# Nanobody mutations against an HK97 gp10 family phage protein

The target is an HK97 gp10 family phage protein from Mycobacteriales.

Target sequence: MASVTITVDSAQVRKMLEIAPERVRTRLNRVLNIVAVETQREMRIKAQVGVSGDLRQSIKQEVTGTTAIIGPTAKYAEAVENGSRPHWTSVKPDTSLYKWAKAKGISPYAVQRSIAYKGTKAHPFVAPTVTLMEPRIQRRFDTEIDKLTEELMNG

Starting nanobody, numbered sequentially along the chain: EVQLQASGGGLVQAGGSLRLSCAASGRTSSINQMAWFRQAPGKEREFVTAISRSEEYISYTDSVKGRFTISRDNAKNTVYLEMNSLKPEDTAVYYCATKVSSILIDYPLEELFNYWGQGTQVTVSS

The predicted pose of the binder on its target:
């Protein structure tokens, strides 16, 4: 799967969770939800609207406790992200490849031969999202952790 | 500033095993994630595996799943890579890398890692 996991995993946060578990969880969960939505949005923007609308629609985000997972759930997403090496594919009428080729007005056999000779070209959308979002995510968490640290040390 | 020292490479027959180590020194208390990358001759460097500080987030590239195992000793700030059932395709320079950060962004992208070791050569003969 081509998904990104974001979690807070530091000794400092663990110590704060021992002191004020509800406050720390609430504040970190709020930041996680913000960054998860932003990451999903950016990923959908960078996703290729390609073979079907399913790829963009499959980009989900889920926040559980102090962990967020953002990424496509479509099974072909990894091949779109990374490309694929030359290989033989089925072009029987009930395959998604056949149906896609017919919908585009392209010979299924021509598509099969292209994949067999060249594979499929990468069209990254997850990696550029991570590159863009990493400094933003880091800054939001550093700010919140600094605030929490001050509150707990001054309380 | 973190310094990484990788070791344990060598020449091994196909089907054999090797264990790589990577010891971190310097300001190690903030190391969040430790990872292994590899670069085969004529190819771009690729992600192999990573492990989080908590050891709860472990990932492997598909080609090594079931054959390679990452582990870490946080007291020694050392990460290990057990490589079993080695194949000629595993021949590469193996690099260890770390991320110093308050947040883990777990994705196999080398630009997320701040500090890199010099690498250790693994050669698998047929």
């Amino acid at each position: 799967m081509a998904s990104v996991t974001i979690t807070v995993d530091s000794a400092q946060v663990r110590k704060m969770l021992e002191i004020a578990p509800e406050r720390v969880r609430t504040r970190l969960n709020r930041v996680l939800n913000i960054v998860a939505v932003e990451t999903q949005r950016e990923m959908r923007i960078k996703a290729q609207v390609g073979v079907s609308g399913d790829l963009r629609q499959s980009i989900k985000q889920e926040v559980t406790g102090t962990t967020a997972i953002i990424g496509p759930t479509a099974k072909y997403a990894e091949a779109v992200e990374n490309g694929s090496r030359p290989h033989w594919t089925s072009v029987k009428p009930d395959t998604s490849l056949y149906k896609w080729a017919k919908a585009k007005g392209i010979s299924p056999y021509a598509v099969q031969r292209s994949i067999a000779y060249k594979g499929t070209k990468a069209h990254p959308f997850v990696a550029p999202t991570v590159t863009l979002m990493e400094p933003r995510i880091q800054r939001r968490f550093d700010t919140e952790i600094d605030k929490l640290t001050e509150e707990l040390m001054n309380g | 500033e973190v310094q990484l020292q990788a070791s344990g490479g060598g020449l091994v027959q196909a089907g054999g095993s090797l264990r790589l180590s990577c010891a971190a020194s310097g300001r190690t208390s903030s190391i969040n994630q430790m990872a292994w990358f590899r670069q085969a001759p004529g190819k771009e460097r690729e992600f192999v595996t990573a492990i989080s500080r908590s050891e709860e987030y472990i990932s492997y590239t598909d080609s090594v799943k079931g054959r390679f195992t990452i582990s870490r000793d946080n007291a020694k700030n050392t990460v290990y890579l057990e490589m079993n059932s080695l194949k000629p395709e595993d021949t590469a320079v193996y690099y260890c890398a770390t991320k110093v950060s308050s947040i883990l962004i777990d994705y196999p992208l080398e630009e997320l890692f701040n500090y890199w070791g010099q690498g250790t050569q693994v050669t698998v003969s047929s």

All structures and binding effects here come from computation rather than measurement.

## 1. Tyr107Leu

What does Tyr107Leu do in the nanobody's CDR3 loop?

It is expected to reduce affinity sharply. Tyrosine lies against the target's Ser3, Val4, Val126, Ala127 and Val130, whereas leucine reaches only Val130, and the nanobody shifts position. The broad ring probably bridges the target's N-terminal strand and helix. The starting design remains the baseline.

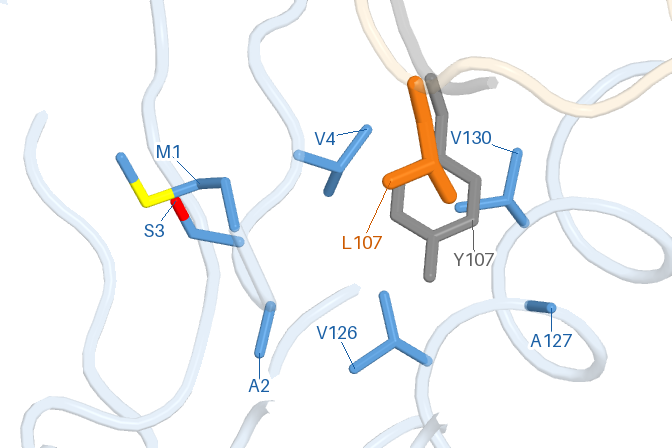
Tyr107Leu near Val4, Val126 and Val130, with the old side chain gray, the new one orange and target residues blue. Here and below, any dashes link polar atoms that lie close in one sampled model; the description keeps to bonds found in a majority of the models.

## 2. Ser102Asn

How does the CDR3 mutation Ser102Asn fare?

This design is expected to enhance affinity and becomes the baseline. Serine's hydrogen bond to the target's Asp142 disappears. Asparagine instead makes a backbone hydrogen bond with Asp9, bonds to Ser10, and rests against Ser10 and Ile145. The longer polar side chain may secure this target loop better.

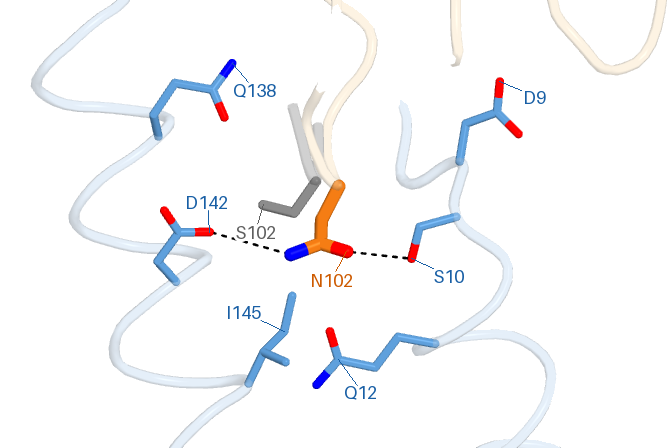
Ser102Asn with the target's Asp9, Ser10, Asp142 and Ile145.

## 3. Ile103Leu

Does Ile103Leu, next along CDR3, make a difference?

Expected affinity is essentially unchanged, and the baseline keeps isoleucine. Isoleucine touches the target's Val8 and Phe141; leucine retains Phe141 and trades Val8 for Ile6, Ile137 and Gln138. This largely hydrophobic site appears to accept either shape.

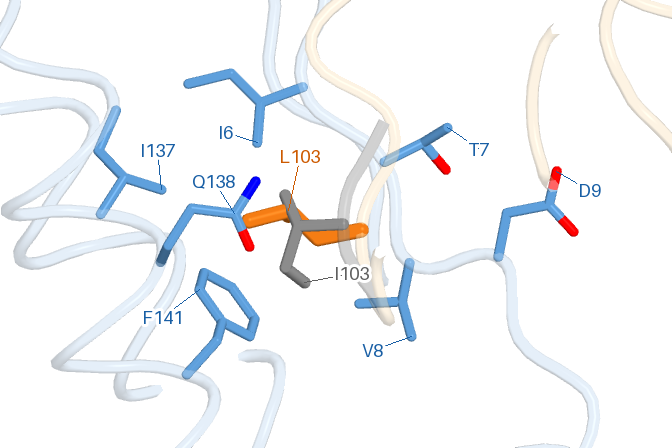
Ile103Leu among the target's Ile6, Val8, Ile137, Gln138 and Phe141.

## 4. Leu112Ala

What follows from Leu112Ala in CDR3?

The mutation is expected to reduce affinity greatly and is dropped. Leucine covers the target's Val130 and Glu134, but alanine touches only Glu134. The nanobody's Leu104, Tyr107 and Leu109 also lose contacts, suggesting that Leu112 helps brace the loop.

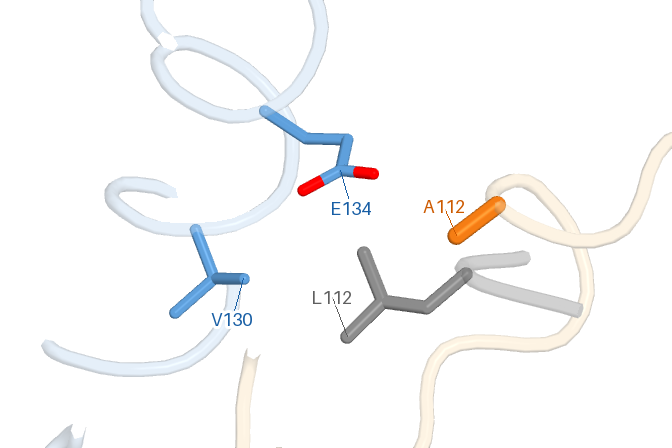
Leu112Ala beside the target's Val130 and Glu134.

## 5. Ile103Ser

How does Ile103Ser compare with the baseline?

It is expected to reduce affinity markedly, so isoleucine stays. Serine still touches the target's Phe141 and gains a hydrogen bond to Gln138, but loses Val8. Since leucine is tolerated, the likely problem is missing hydrophobic bulk.

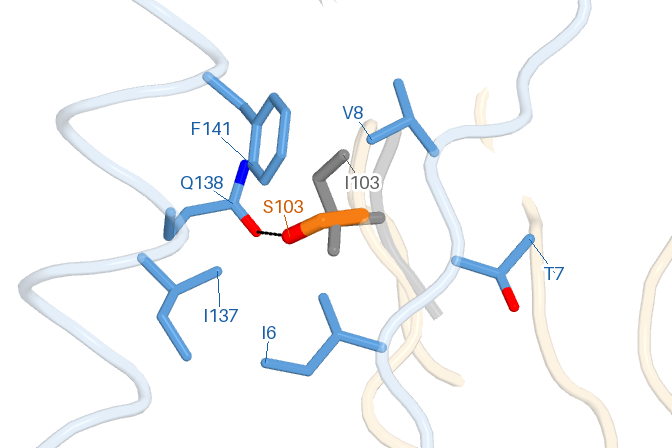
Ile103Ser near the target's Val8, Gln138 and Phe141.

## 6. Tyr57Asn

What is the effect of Tyr57Asn in CDR2?

The design is expected to reduce affinity and is set aside. Tyrosine lies across Thr5 and Thr7 on the target's strand, while asparagine makes no lasting contact. The ring probably supplies the reach needed to cover this surface.

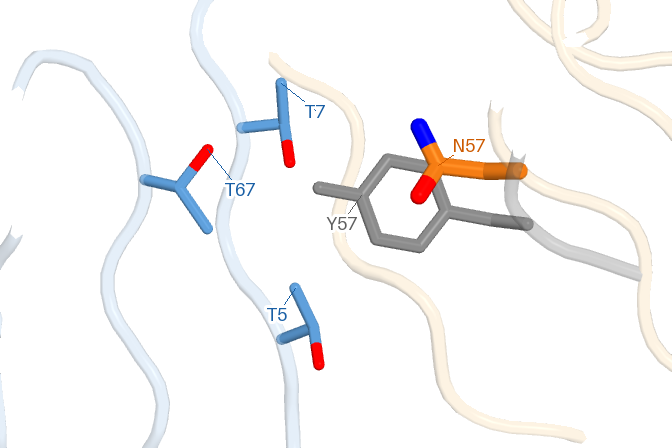
Tyr57Asn with the target's Thr5, Thr7 and Thr67.

## 7. Tyr107Ile

What happens with Tyr107Ile?

It is expected to reduce affinity steeply and is not kept. In this baseline, tyrosine also touches the target's Met1 and hydrogen-bonds to its backbone. Isoleucine retains contact with Met1, Val4, Val126 and Val130 but loses that bond, Ser3 and Ala127. Hydrophobicity alone seems insufficient.

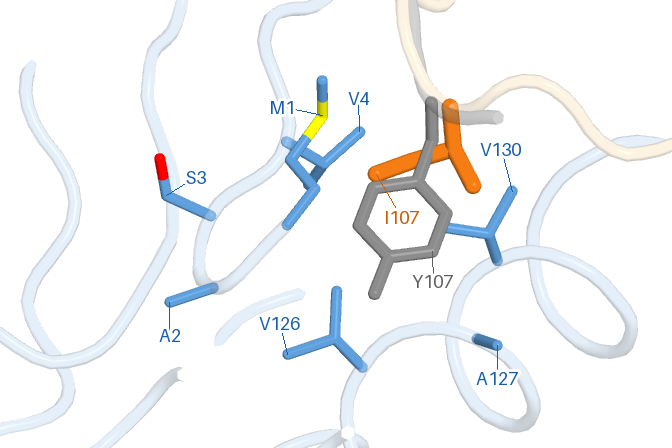
Tyr107Ile among the target's Met1, Ser3, Val4, Val126, Ala127 and Val130.

## 8. Asn32Tyr

How does Asn32Tyr play out in CDR1?

This mutation is expected to reduce affinity greatly, leaving the baseline in place. Both side chains rest against the target's Asp9, so the contacts do not explain the loss. Crowding by the larger ring is one possibility.

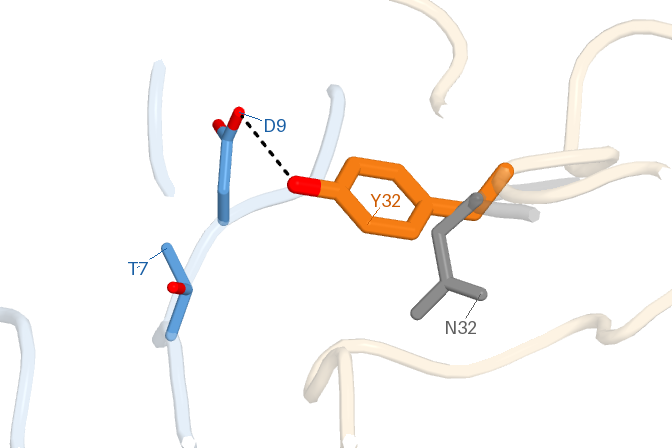
Asn32Tyr beside the target's Thr7 and Asp9.

## 9. Ser52Ile

What comes of Ser52Ile in CDR2?

It is expected to reduce affinity and is discarded. Serine only grazes the target's Asp9, and isoleucine has no stable target contact. The nanobody's Ile105 also loses touch with the target's Ile137, so the added bulk may disturb nearby packing.

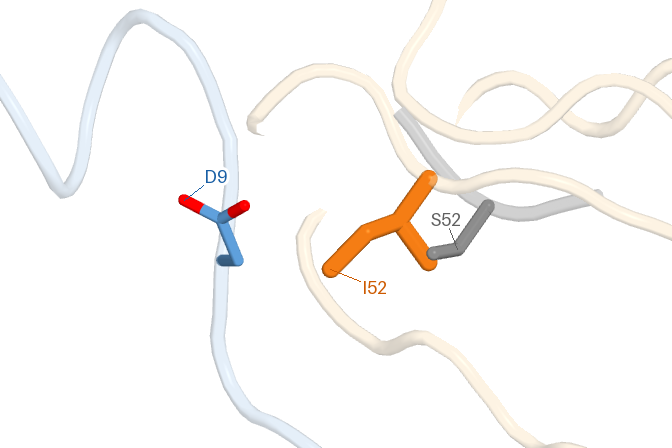
Ser52Ile near the target's Asp9.

## 10. Glu111His

Does Glu111His in CDR3 alter the prediction?

The design is expected to reduce affinity, so glutamate stays. Both residues hydrogen-bond to the target's Thr131, and histidine adds packing there. Contact with the target's Ile137 passes from the nanobody's Ile105 to Ile103. None of this clearly accounts for the result.

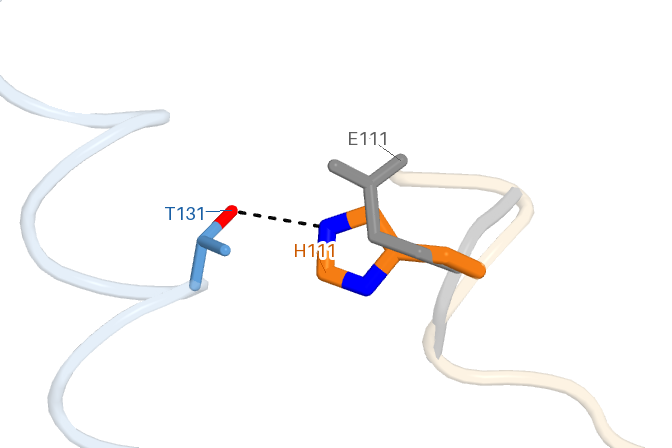
Glu111His beside the target's Thr131.

## 11. Ser59Phe

What does Ser59Phe do in CDR2?

It is expected to reduce affinity and is not adopted. Serine has no persistent target contact, whereas phenylalanine meets the target's Met1. The reason for the loss is unclear, though touching a potentially mobile chain end may not offset exposing a hydrophobic ring.

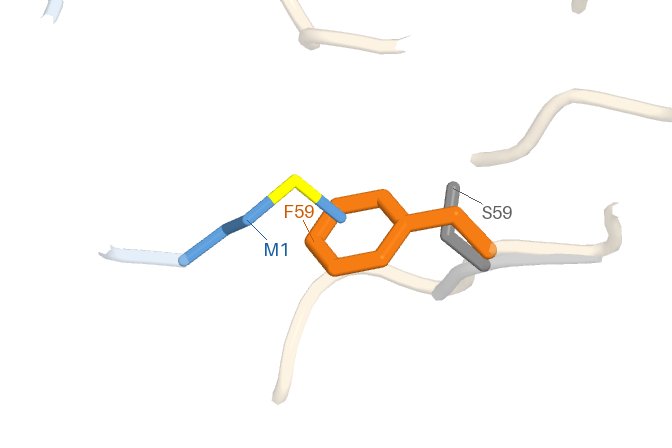
Ser59Phe near the target's Met1.

## 12. Tyr107Arg

How does Tyr107Arg fare?

The mutation is expected to reduce affinity severely, and tyrosine stays. Arginine forms a salt bridge with the target's Glu81 and still touches Val4, Val126 and Val130, but loses Met1, Ser3 and Ala127. A charge pair apparently cannot replace the ring's fit.

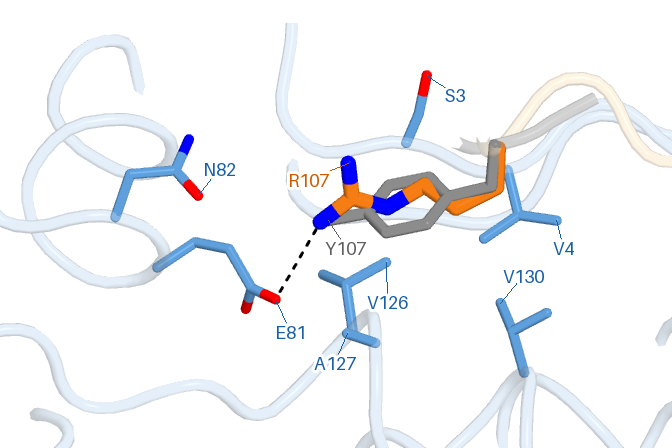
Tyr107Arg with the target's Val4, Glu81, Val126 and Val130.

## 13. Leu104Ile

What follows from Leu104Ile in CDR3?

This design is expected to enhance affinity and becomes the baseline. The backbone hydrogen bond with the target's Thr7 persists, although packing against Thr7 is lost. In CDR2, Ser54 now hydrogen-bonds to the target's Asp9, Tyr57 touches Asp9, and Glu56 forms a salt bridge with the target's Arg14. Beta-branched isoleucine favors extended backbones, which may steady the strand pairing and help seat CDR2.

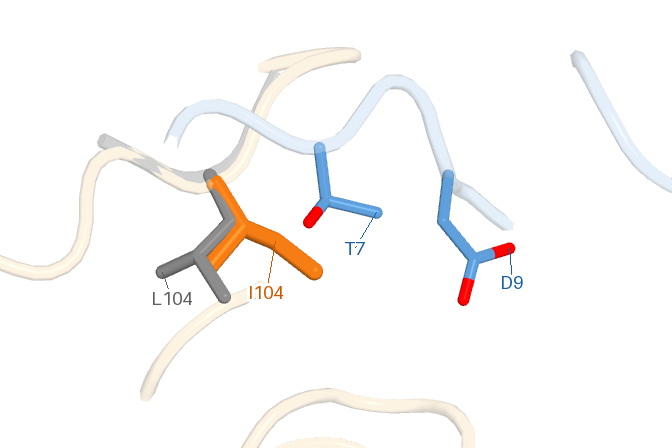
Leu104Ile beside the target's Thr7 and Asp9.

## 14. Tyr57Leu

What effect does Tyr57Leu have on this baseline?

It is expected to reduce affinity and is dropped. Tyrosine now spans the target's Thr7 and Asp9, while leucine touches only Thr7. The nanobody's Ser54 hydrogen bond and Glu56 salt bridge also disappear. As with asparagine, a smaller side chain seems unable to cover the same surface.

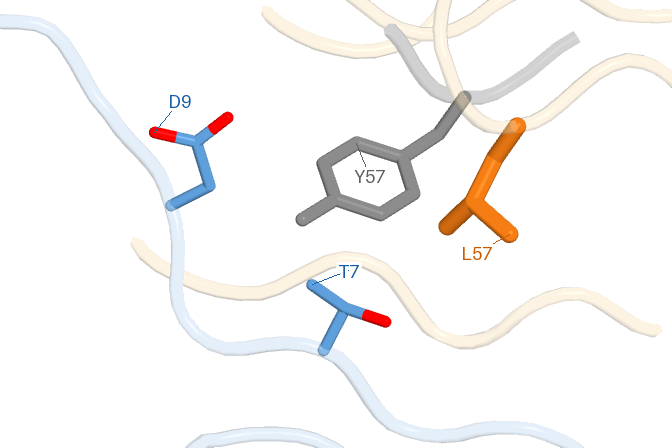
Tyr57Leu near the target's Thr7 and Asp9.

## 15. Tyr107Ile

How does Tyr107Ile behave with Ile104 present?

Again it is expected to reduce affinity sharply and is not kept. Of tyrosine's target partners, isoleucine retains only Val4, and the nanobody's Leu112 loses contact with the target's Val130. New hydrogen bonds from the nanobody's Asp106 to the target's Thr5 apparently do not compensate.

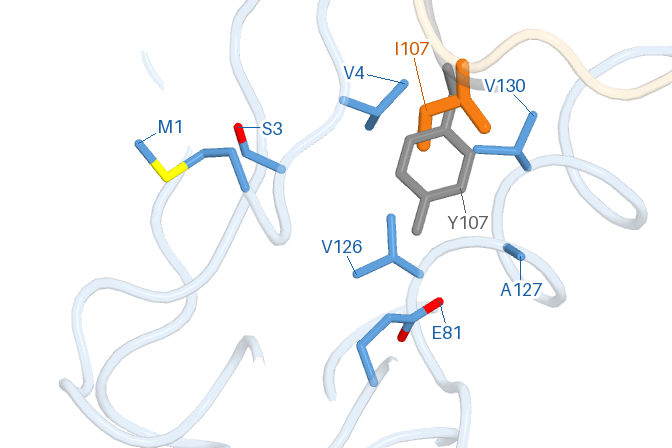
Tyr107Ile with the target's Met1, Val4, Val126 and Val130.

## 16. Gln33Arg

What happens with Gln33Arg in CDR1?

The mutation is expected to enhance affinity and joins the baseline. Neither side chain holds a contact with the target, although the nanobody's Ile105 regains the target's Ile137. Arginine may support CDR3 indirectly, but the contacts leave the cause unresolved.

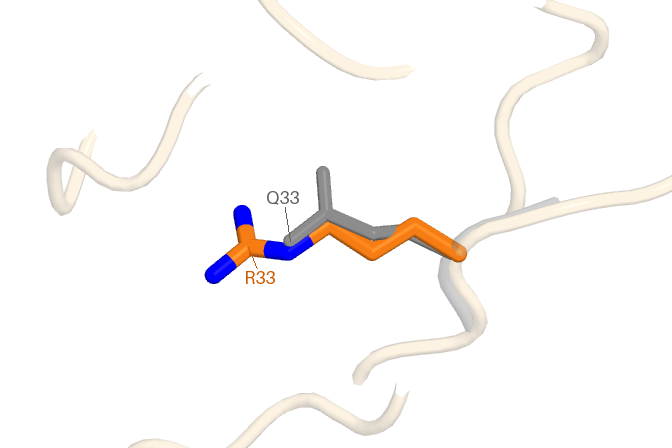
Gln33Arg, with no target residue close enough to be drawn.

## 17. Tyr107Ile

What does Tyr107Ile do once Arg33 is present?

It is expected to reduce affinity, though less drastically than before, so the baseline stands. Tyrosine here hydrogen-bonds to both the target's Glu81 and the Met1 backbone while spanning strand and helix. Isoleucine, with neither ring nor hydroxyl, touches only Val130.

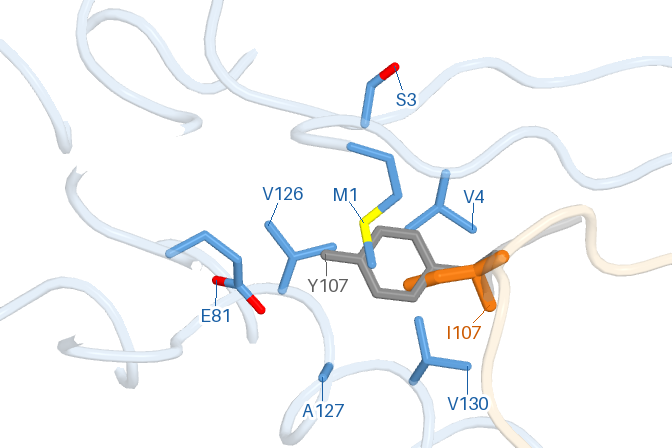
Tyr107Ile with the target's Met1, Val4, Glu81 and Val130.

## What the predictions favor

The best design carries Gln33Arg/Ser102Asn/Leu104Ile. It is expected to enhance affinity greatly over the starting nanobody, and its interface is modelled with confidence.

Final sequence: EVQLQASGGGLVQAGGSLRLSCAASGRTSSINRMAWFRQAPGKEREFVTAISRSEEYISYTDSVKGRFTISRDNAKNTVYLEMNSLKPEDTAVYYCATKVSNIIIDYPLEELFNYWGQGTQVTVSS

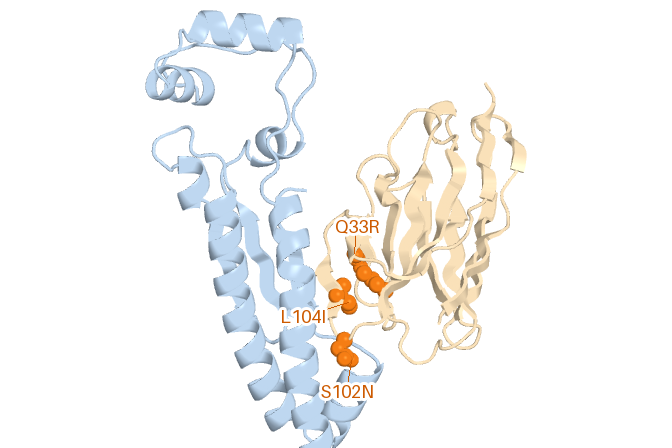
The final complex, with the target pale blue, the nanobody pale orange and the mutated side chains as orange spheres.

The predictions favor a CDR3 that pairs with the target's N-terminal strand while covering the neighboring helical surface. The nanobody's Asn102, Ile104 and Asp106 make backbone hydrogen bonds with the target's Asp9, Thr7 and Thr5, respectively. Asparagine is preferred to serine at 102, and isoleucine to leucine at 104.

On the helical side, the models favor tyrosine at nanobody position 107, isoleucine or leucine at 103 against the target's Phe141, and leucine at 112 against its Val130. The nanobody's Ile105 and Leu109 extend this packing, and Lys99 pairs with the target's Glu134, though these positions are untested. Around the target's Asp9, the predictions favor the nanobody's Asn32 and Tyr57, with Arg33 helping from outside the interface.

The mutations to avoid are those that shrink the side chain at 57, 103 or 112, replace Tyr107, put bulky hydrophobic residues at 32, 52 or 59, or place histidine at 111. A new hydrogen bond, salt bridge or packing contact does not by itself ensure higher predicted affinity.